# Shaping a minibinder to a HEPN domain-containing protein

The binder covers a surface of helices and loops where nonpolar side chains lie among charged ones. That surface belongs to a HEPN domain-containing protein from the Microgenomates group, and the binder is a 74-residue minibinder with two helices.

Target sequence: MKMDQLIDKKKLKHPDFWFVKAHAYASACLFILEEFSRAIKDKDGENRTRLKEVTLSLSSVGATPYLVGISSELYMKGYLISKGEKPDALKRVGHNLKTIREKCATFGDPRFNDKDLIFLADTLGKYLMEDGGVRYPDKNDLPIYIPIFKNILNMFHKLSIEVSDTPAKGEDT

Starting binder: SEEEERAAEIEKFKDIFFEIIDFWEEVSENGGDVSQEKMDEVNREFQETLRKLAAALEEEERDRRDRRDRRDRR

Co-folded model of the target and the binder:
């Protein structure tokens, strides 16, 4: 096995590499949602000088369910790694947000029983499991739940920082 | 005027988004105990309103450019 491939496999055992990836998707999602919020809060008048940026933000909001779903999956899998789960076990779970959330909840942190997270995992988990993922133009758009998306991504960011600040790293080599 | 009517329409679409966001906050507070049919209906309204608002804003930008171009020709 080449050195680069060995280093990549070691990334799967370290929670922080999952969190960095999750944060990239979360940051993109939150940026789009914030630009959307600015667009709908803009009063009549001079703020309309940025119409092209507003139009782009409105077009982008349709991607946010995918971004929050992928980000949530990666945050939760990083958490499971921090609790001693093996990468192969996480691959067998796949992309089932409901199952992944349930596994996270077994470790006692009540944030994984938050009703927003349960709702998101039950709703978006179905769509992310579908073949093709409803991304083709002949499918209905995924539902967008802006306050729920924001709440969940902010919670995961805080949780990831807490996990990263924990000094004990009990991962195997 | 057409400008005033389009501006009022844009503000109307923004108000619809605020109502939908308030609905989702209520769903979040009550544990998401809403029928799937209602959720689908609200999502269809959100998506349609998003398309209409984006179209109205693009039309406004084109009209602003056209007015500037006419002034600059003088």

All structures here are computed, and every effect on binding is a prediction rather than a measurement. Mutations always refer to the binder, and each design is built from and compared with the best design so far.

## N43M

How does N43M change predicted affinity?

Result: It falls. N43, in helix 2, rests against target P143, and with methionine the binder cannot be placed reliably. The longer side chain may fit poorly beside this target loop.

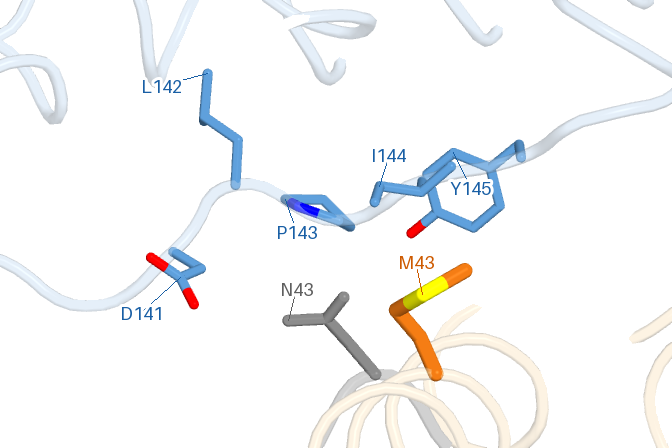
N43M beside target residues D141 to Y145, with the old side chain gray, the new one orange and the target blue. Each close-up shows one of several predicted models, with close polar atoms joined by dashes; some don't hold up in repeat predictions, and the text doesn't count them.

## E60A

What does E60A do to modelled affinity?

Result: It leaves it about the same. Position 60, in helix 2, loses its contact with target L51, while binder L57 gains one, perhaps compensating. The starting design stays.

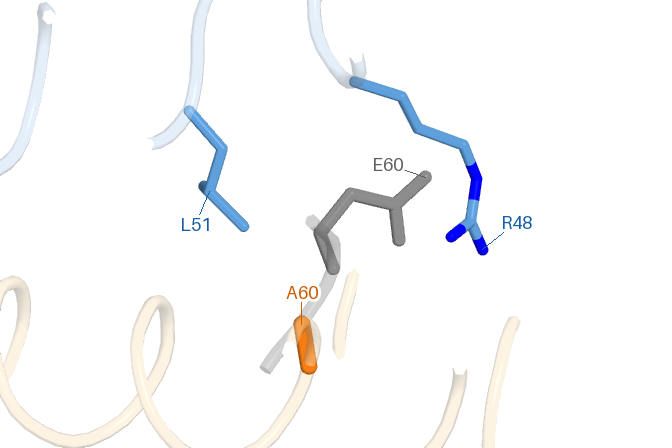
E60A with target R48 and L51.

## I21V/E25Q/N43S

Is predicted binding diminished in the I21V/E25Q/N43S variant?

Result: Yes, it is. In helix 1, I21 grazes target I40 and P147, and E25 lies against P147; in helix 2, N43 meets target P143. The variant's pose is uncertain, and no single mutation can be blamed.

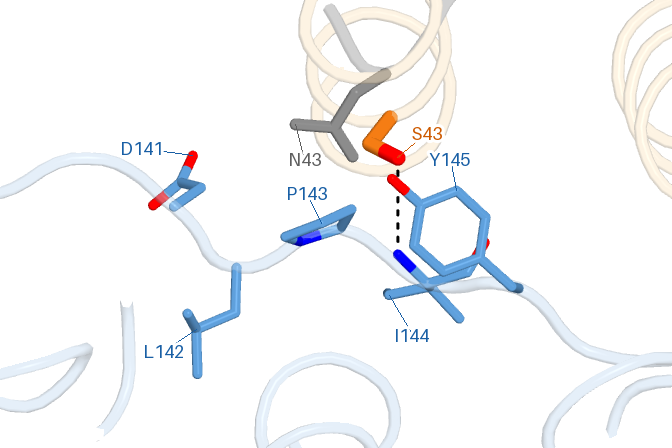
N43S with target residues D141 to Y145.

## E61Q

Is the E61Q variant expected to keep, gain or lose binding?

Result: It is likely to gain. E61, in helix 2, forms a salt bridge with target K52, whereas glutamine settles against target L51. A neutral side chain may sit more comfortably by leucine, and exposed salt bridges often contribute little. E61Q is carried forward.

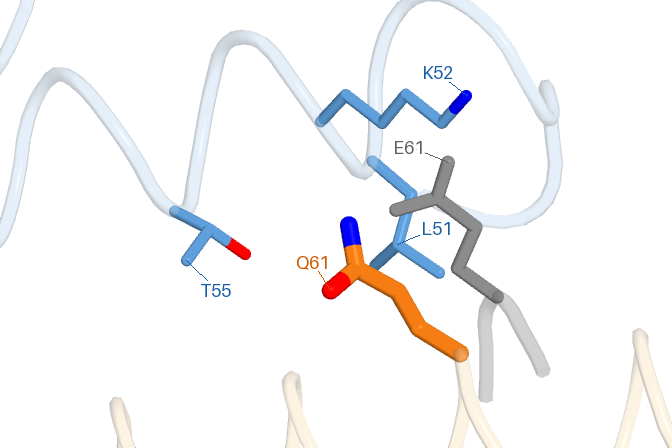
E61Q with target L51, K52 and T55.

## I21M/Q61Y/R68Y

Is I21M/Q61Y/R68Y predicted to bind better than the best design so far, worse or the same?

Result: Far worse. Before the change, I21 touches target I146, Q61 touches target L51, and R68, late in helix 2, sits near the like-charged target R48. Removing that repulsion might seem helpful, but the combination yields no dependable pose.

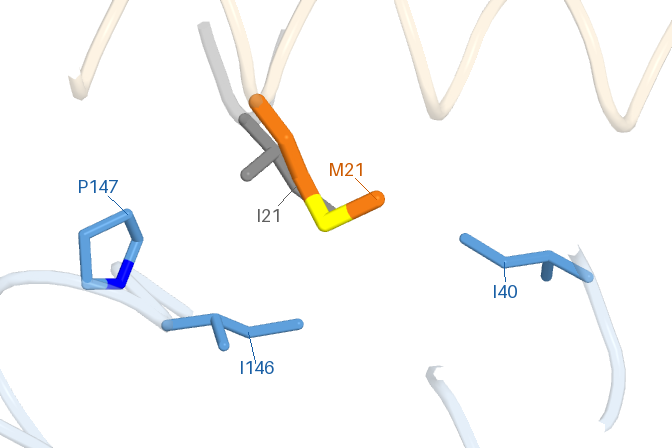
I21M with target I40, I146 and P147.

## K14R/E25L/A54Y

What happens to computed binding with K14R/E25L/A54Y?

Result: It decreases sharply. K14, in helix 1, lies on target I40 and hydrogen-bonds to the backbone of target D42. E25 meets target P147, and A54, in helix 2, grazes target L58. Tyrosine could crowd that spot, but the variant's placement is too uncertain to single out a cause.

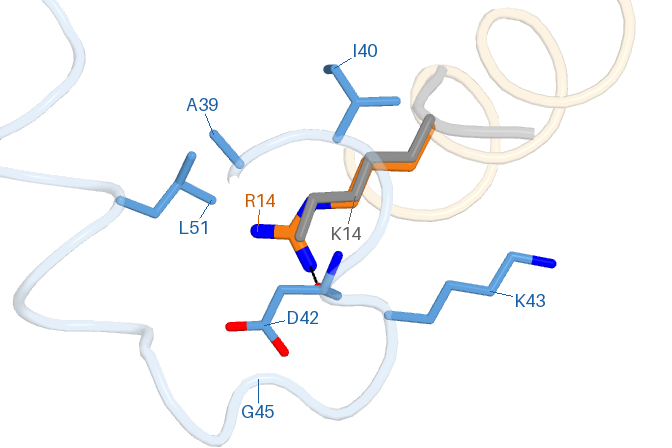
K14R with target I40, D42 and nearby residues.

## A7S

How does predicted affinity respond to A7S?

Result: It falls. Neither side chain makes lasting target contact from this position early in helix 1, so the contacts offer no explanation. Serine's lower helix propensity is one possibility.

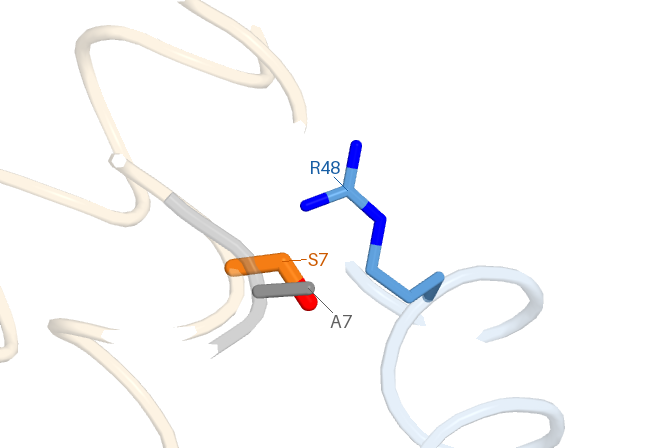
A7S with target R48.

## L57W

What does L57W do to expected affinity?

Result: It reduces it. L57, in helix 2, nestles against target L51 and V54. With tryptophan the model finds no convincing arrangement, suggesting the ring is too bulky here.

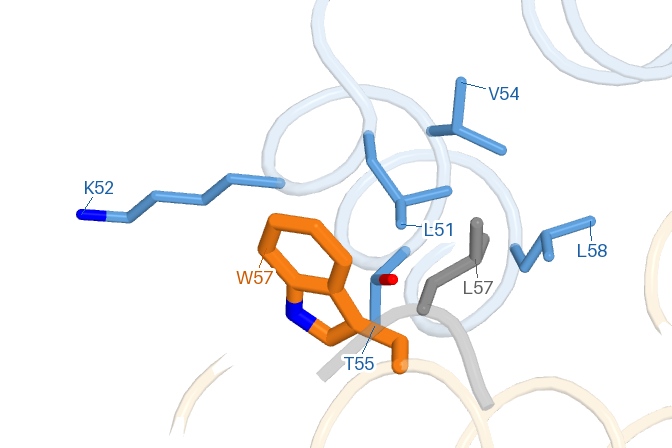
L57W with target L51, V54 and their neighbors.

## I21S

Does I21S diminish predicted binding?

Result: Yes, greatly. I21 presses against target I146, and with serine the binder has no reliable pose. A small polar side chain probably leaves this nonpolar spot poorly covered.

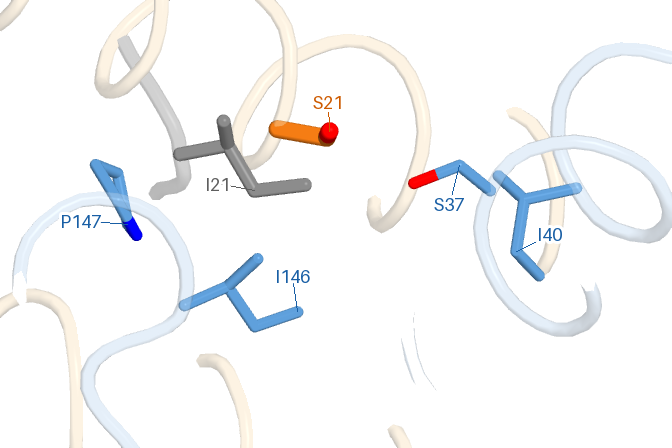
I21S with target S37, I40, I146 and P147.

## F13Y/W24Q/E60Q

Should we expect F13Y/W24Q/E60Q to keep, gain or lose binding?

Result: It is likely to gain. W24, in helix 1, lies on target F119, Y145 and P147. Glutamine keeps the Y145 and P147 contacts and hydrogen-bonds to the backbone of target I144 and I146, as its amide is well suited to do.

Position 13, in helix 1, has no steady target contact either way, and position 60 lets go of target L51. Elsewhere, the backbone of binder S28 bonds to target K115, while binder L57 leaves target V54 and binder R64 leaves target L51. The Q24 bonds plausibly help, but no mutation is isolated. All three are carried forward.

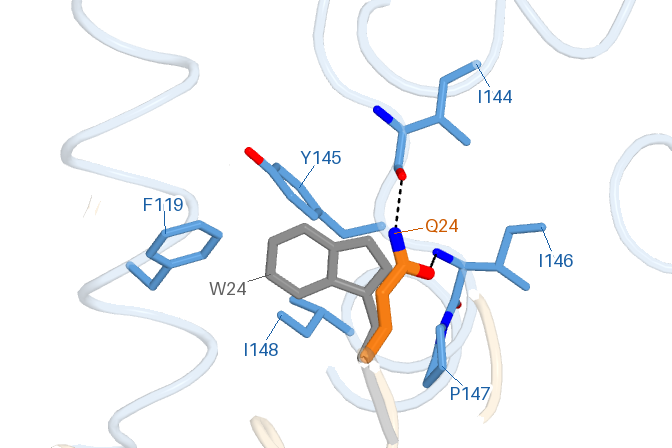
W24Q with target F119 and I144 to I148.

## S28W

Is S28W modelled as better, worse or the same for binding?

Result: Far worse. S28, in helix 1, hydrogen-bonds to target D116 and N151 and, through its backbone, to target K115. Tryptophan merely leans on D116. The backbone of binder G31 picks up K115, but binder M39 loses target F119. A large ring seems ill suited to this polar site.

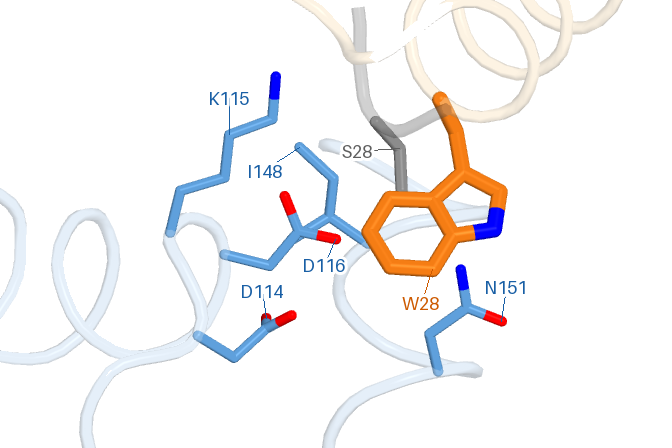
S28W with target K115, D116, N151 and their neighbors.

## Q24F/S28A/A54H

What happens to predicted binding on introducing Q24F/S28A/A54H?

Result: It decreases. F24 still touches target Y145 and P147 but cannot make glutamine's hydrogen bonds. A28 only brushes target D116, I148 and N151, and H54 only brushes target T55, L58 and S59. Binder L57 gains contact with target L51. The lost hydrogen bonds may explain the decline, though the mutations cannot be separated.

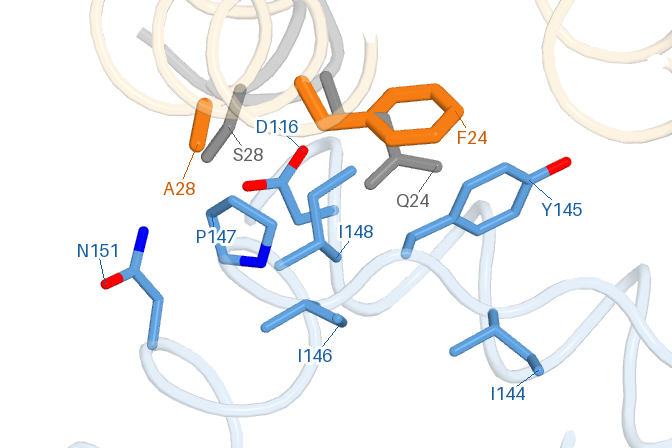
Q24F and S28A with target D116, I144 to I148 and N151.

## F46V

What change in predicted affinity follows F46V?

Result: It falls steeply. F46, in helix 2, spans target F36, I144 and I146. Valine is probably too short to fill this hydrophobic space, and the pose becomes uncertain.

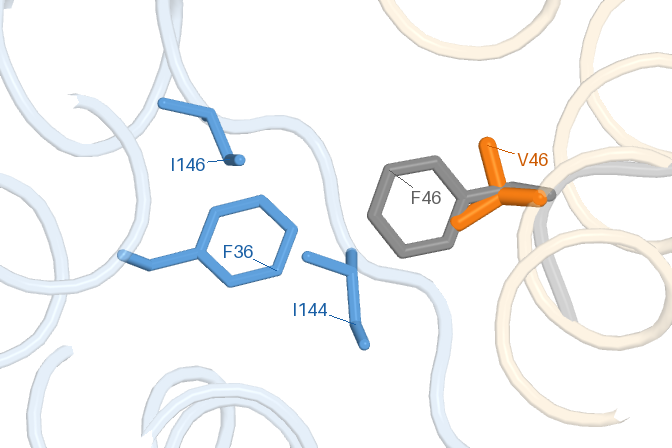
F46V with target F36, I144 and I146.

## Q36R

What does Q36R do to computed affinity?

Result: It raises it greatly. Q36, early in helix 2, hardly reaches target T123. Arginine lies against target Y127, hydrogen-bonds to it and forms a salt bridge with target E130, so both its length and its charge appear useful.

Other contacts shift too. Binder V27 gains target F119 and Y145, and binder S28 gains target I148 but loses its bond to target K115. Binder F46 leaves target I146, and binder Q47 loses its bond to the backbone of target L142. Q36R is carried forward.

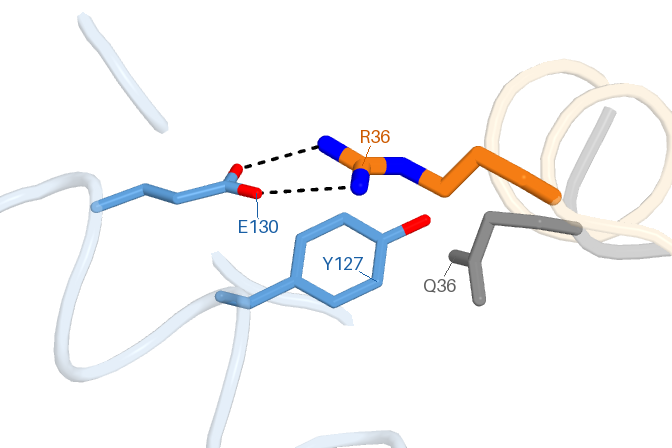
Q36R with target Y127 and E130, the old binder laid onto the new pose.

## F18I

Is expected binding diminished by F18I?

Result: No, it is about the same. F18, in helix 1, rests on target I40 and K41, whereas isoleucine skims target I40 and K43. Binder M39 loses target Y145 and binder L50 loses target F36, perhaps offset by a new hydrogen bond from binder E11 to the backbone of target D44. F18 stays.

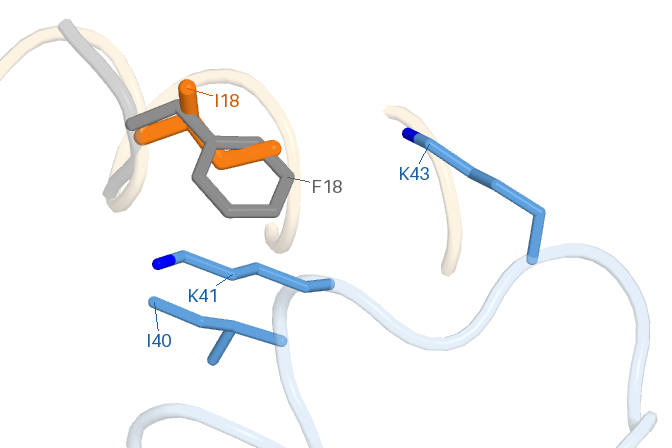
F18I with target I40, K41 and K43.

## E25Q

Is the E25Q variant expected to keep, gain or lose binding?

Result: It is likely to keep it. Contact with target P147 becomes fainter, and the charge appears to matter little. This hints that I21V or N43S drove the decline in I21V/E25Q/N43S, although the background has since changed. E25 stays.

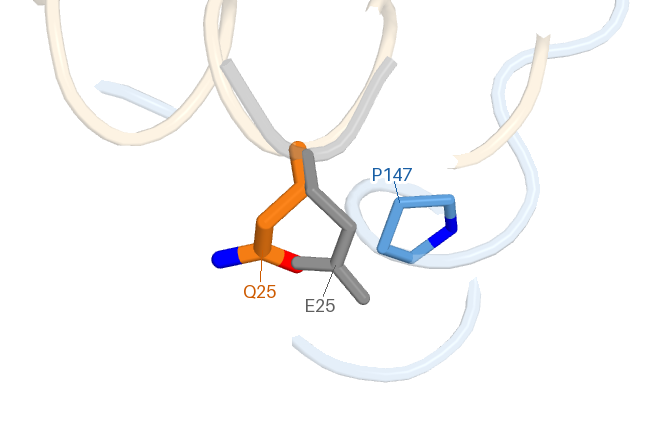
E25Q with target P147.

## What this target wants from a binder

The best design overall carries F13Y/W24Q/Q36R/E60Q/E61Q. It is predicted to bind far better than the starting design, with a confidently modelled interface.

Final binder: SEEEERAAEIEKYKDIFFEIIDFQEEVSENGGDVSREKMDEVNREFQETLRKLAAALEEQQRDRRDRRDRRDRR

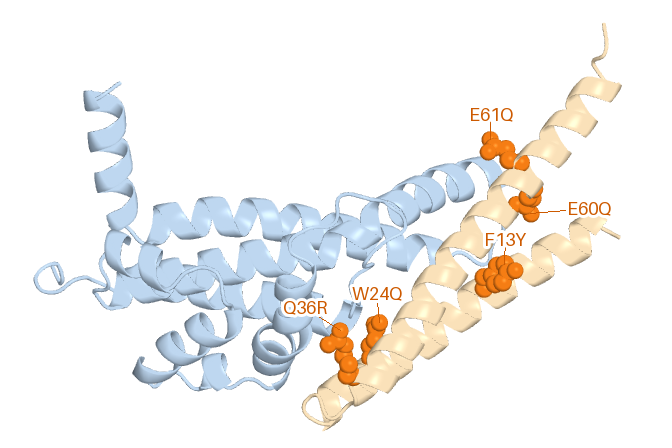
The final complex, with the target pale blue, the binder pale orange and the side chains that differ from the start as orange spheres.

The predictions favor well-fitted hydrophobic side chains over the target's nonpolar patches: binder F46 on target F36 and I144, binder I21 on target I146, and binder L57 on target L51. Binder F17, M39 and L50 extend this packing but are never varied.

Among polar contacts, they favor arginine at binder position 36, facing target Y127 and E130, and neutral glutamine at 61, beside target L51. Keeping binder S28 by target D116 and binder N43 by target P143 also looks wise. Glutamine at 24, bonding to the target backbone, is supported only by combined mutations.

Binder positions 18, 25 and 60 tolerate the substitutions tried alone. The predictions argue against shrinking I21 or F46, putting tryptophan at 28 or 57, and lengthening N43 to methionine. A7S suggests caution even where the binder makes no steady contact.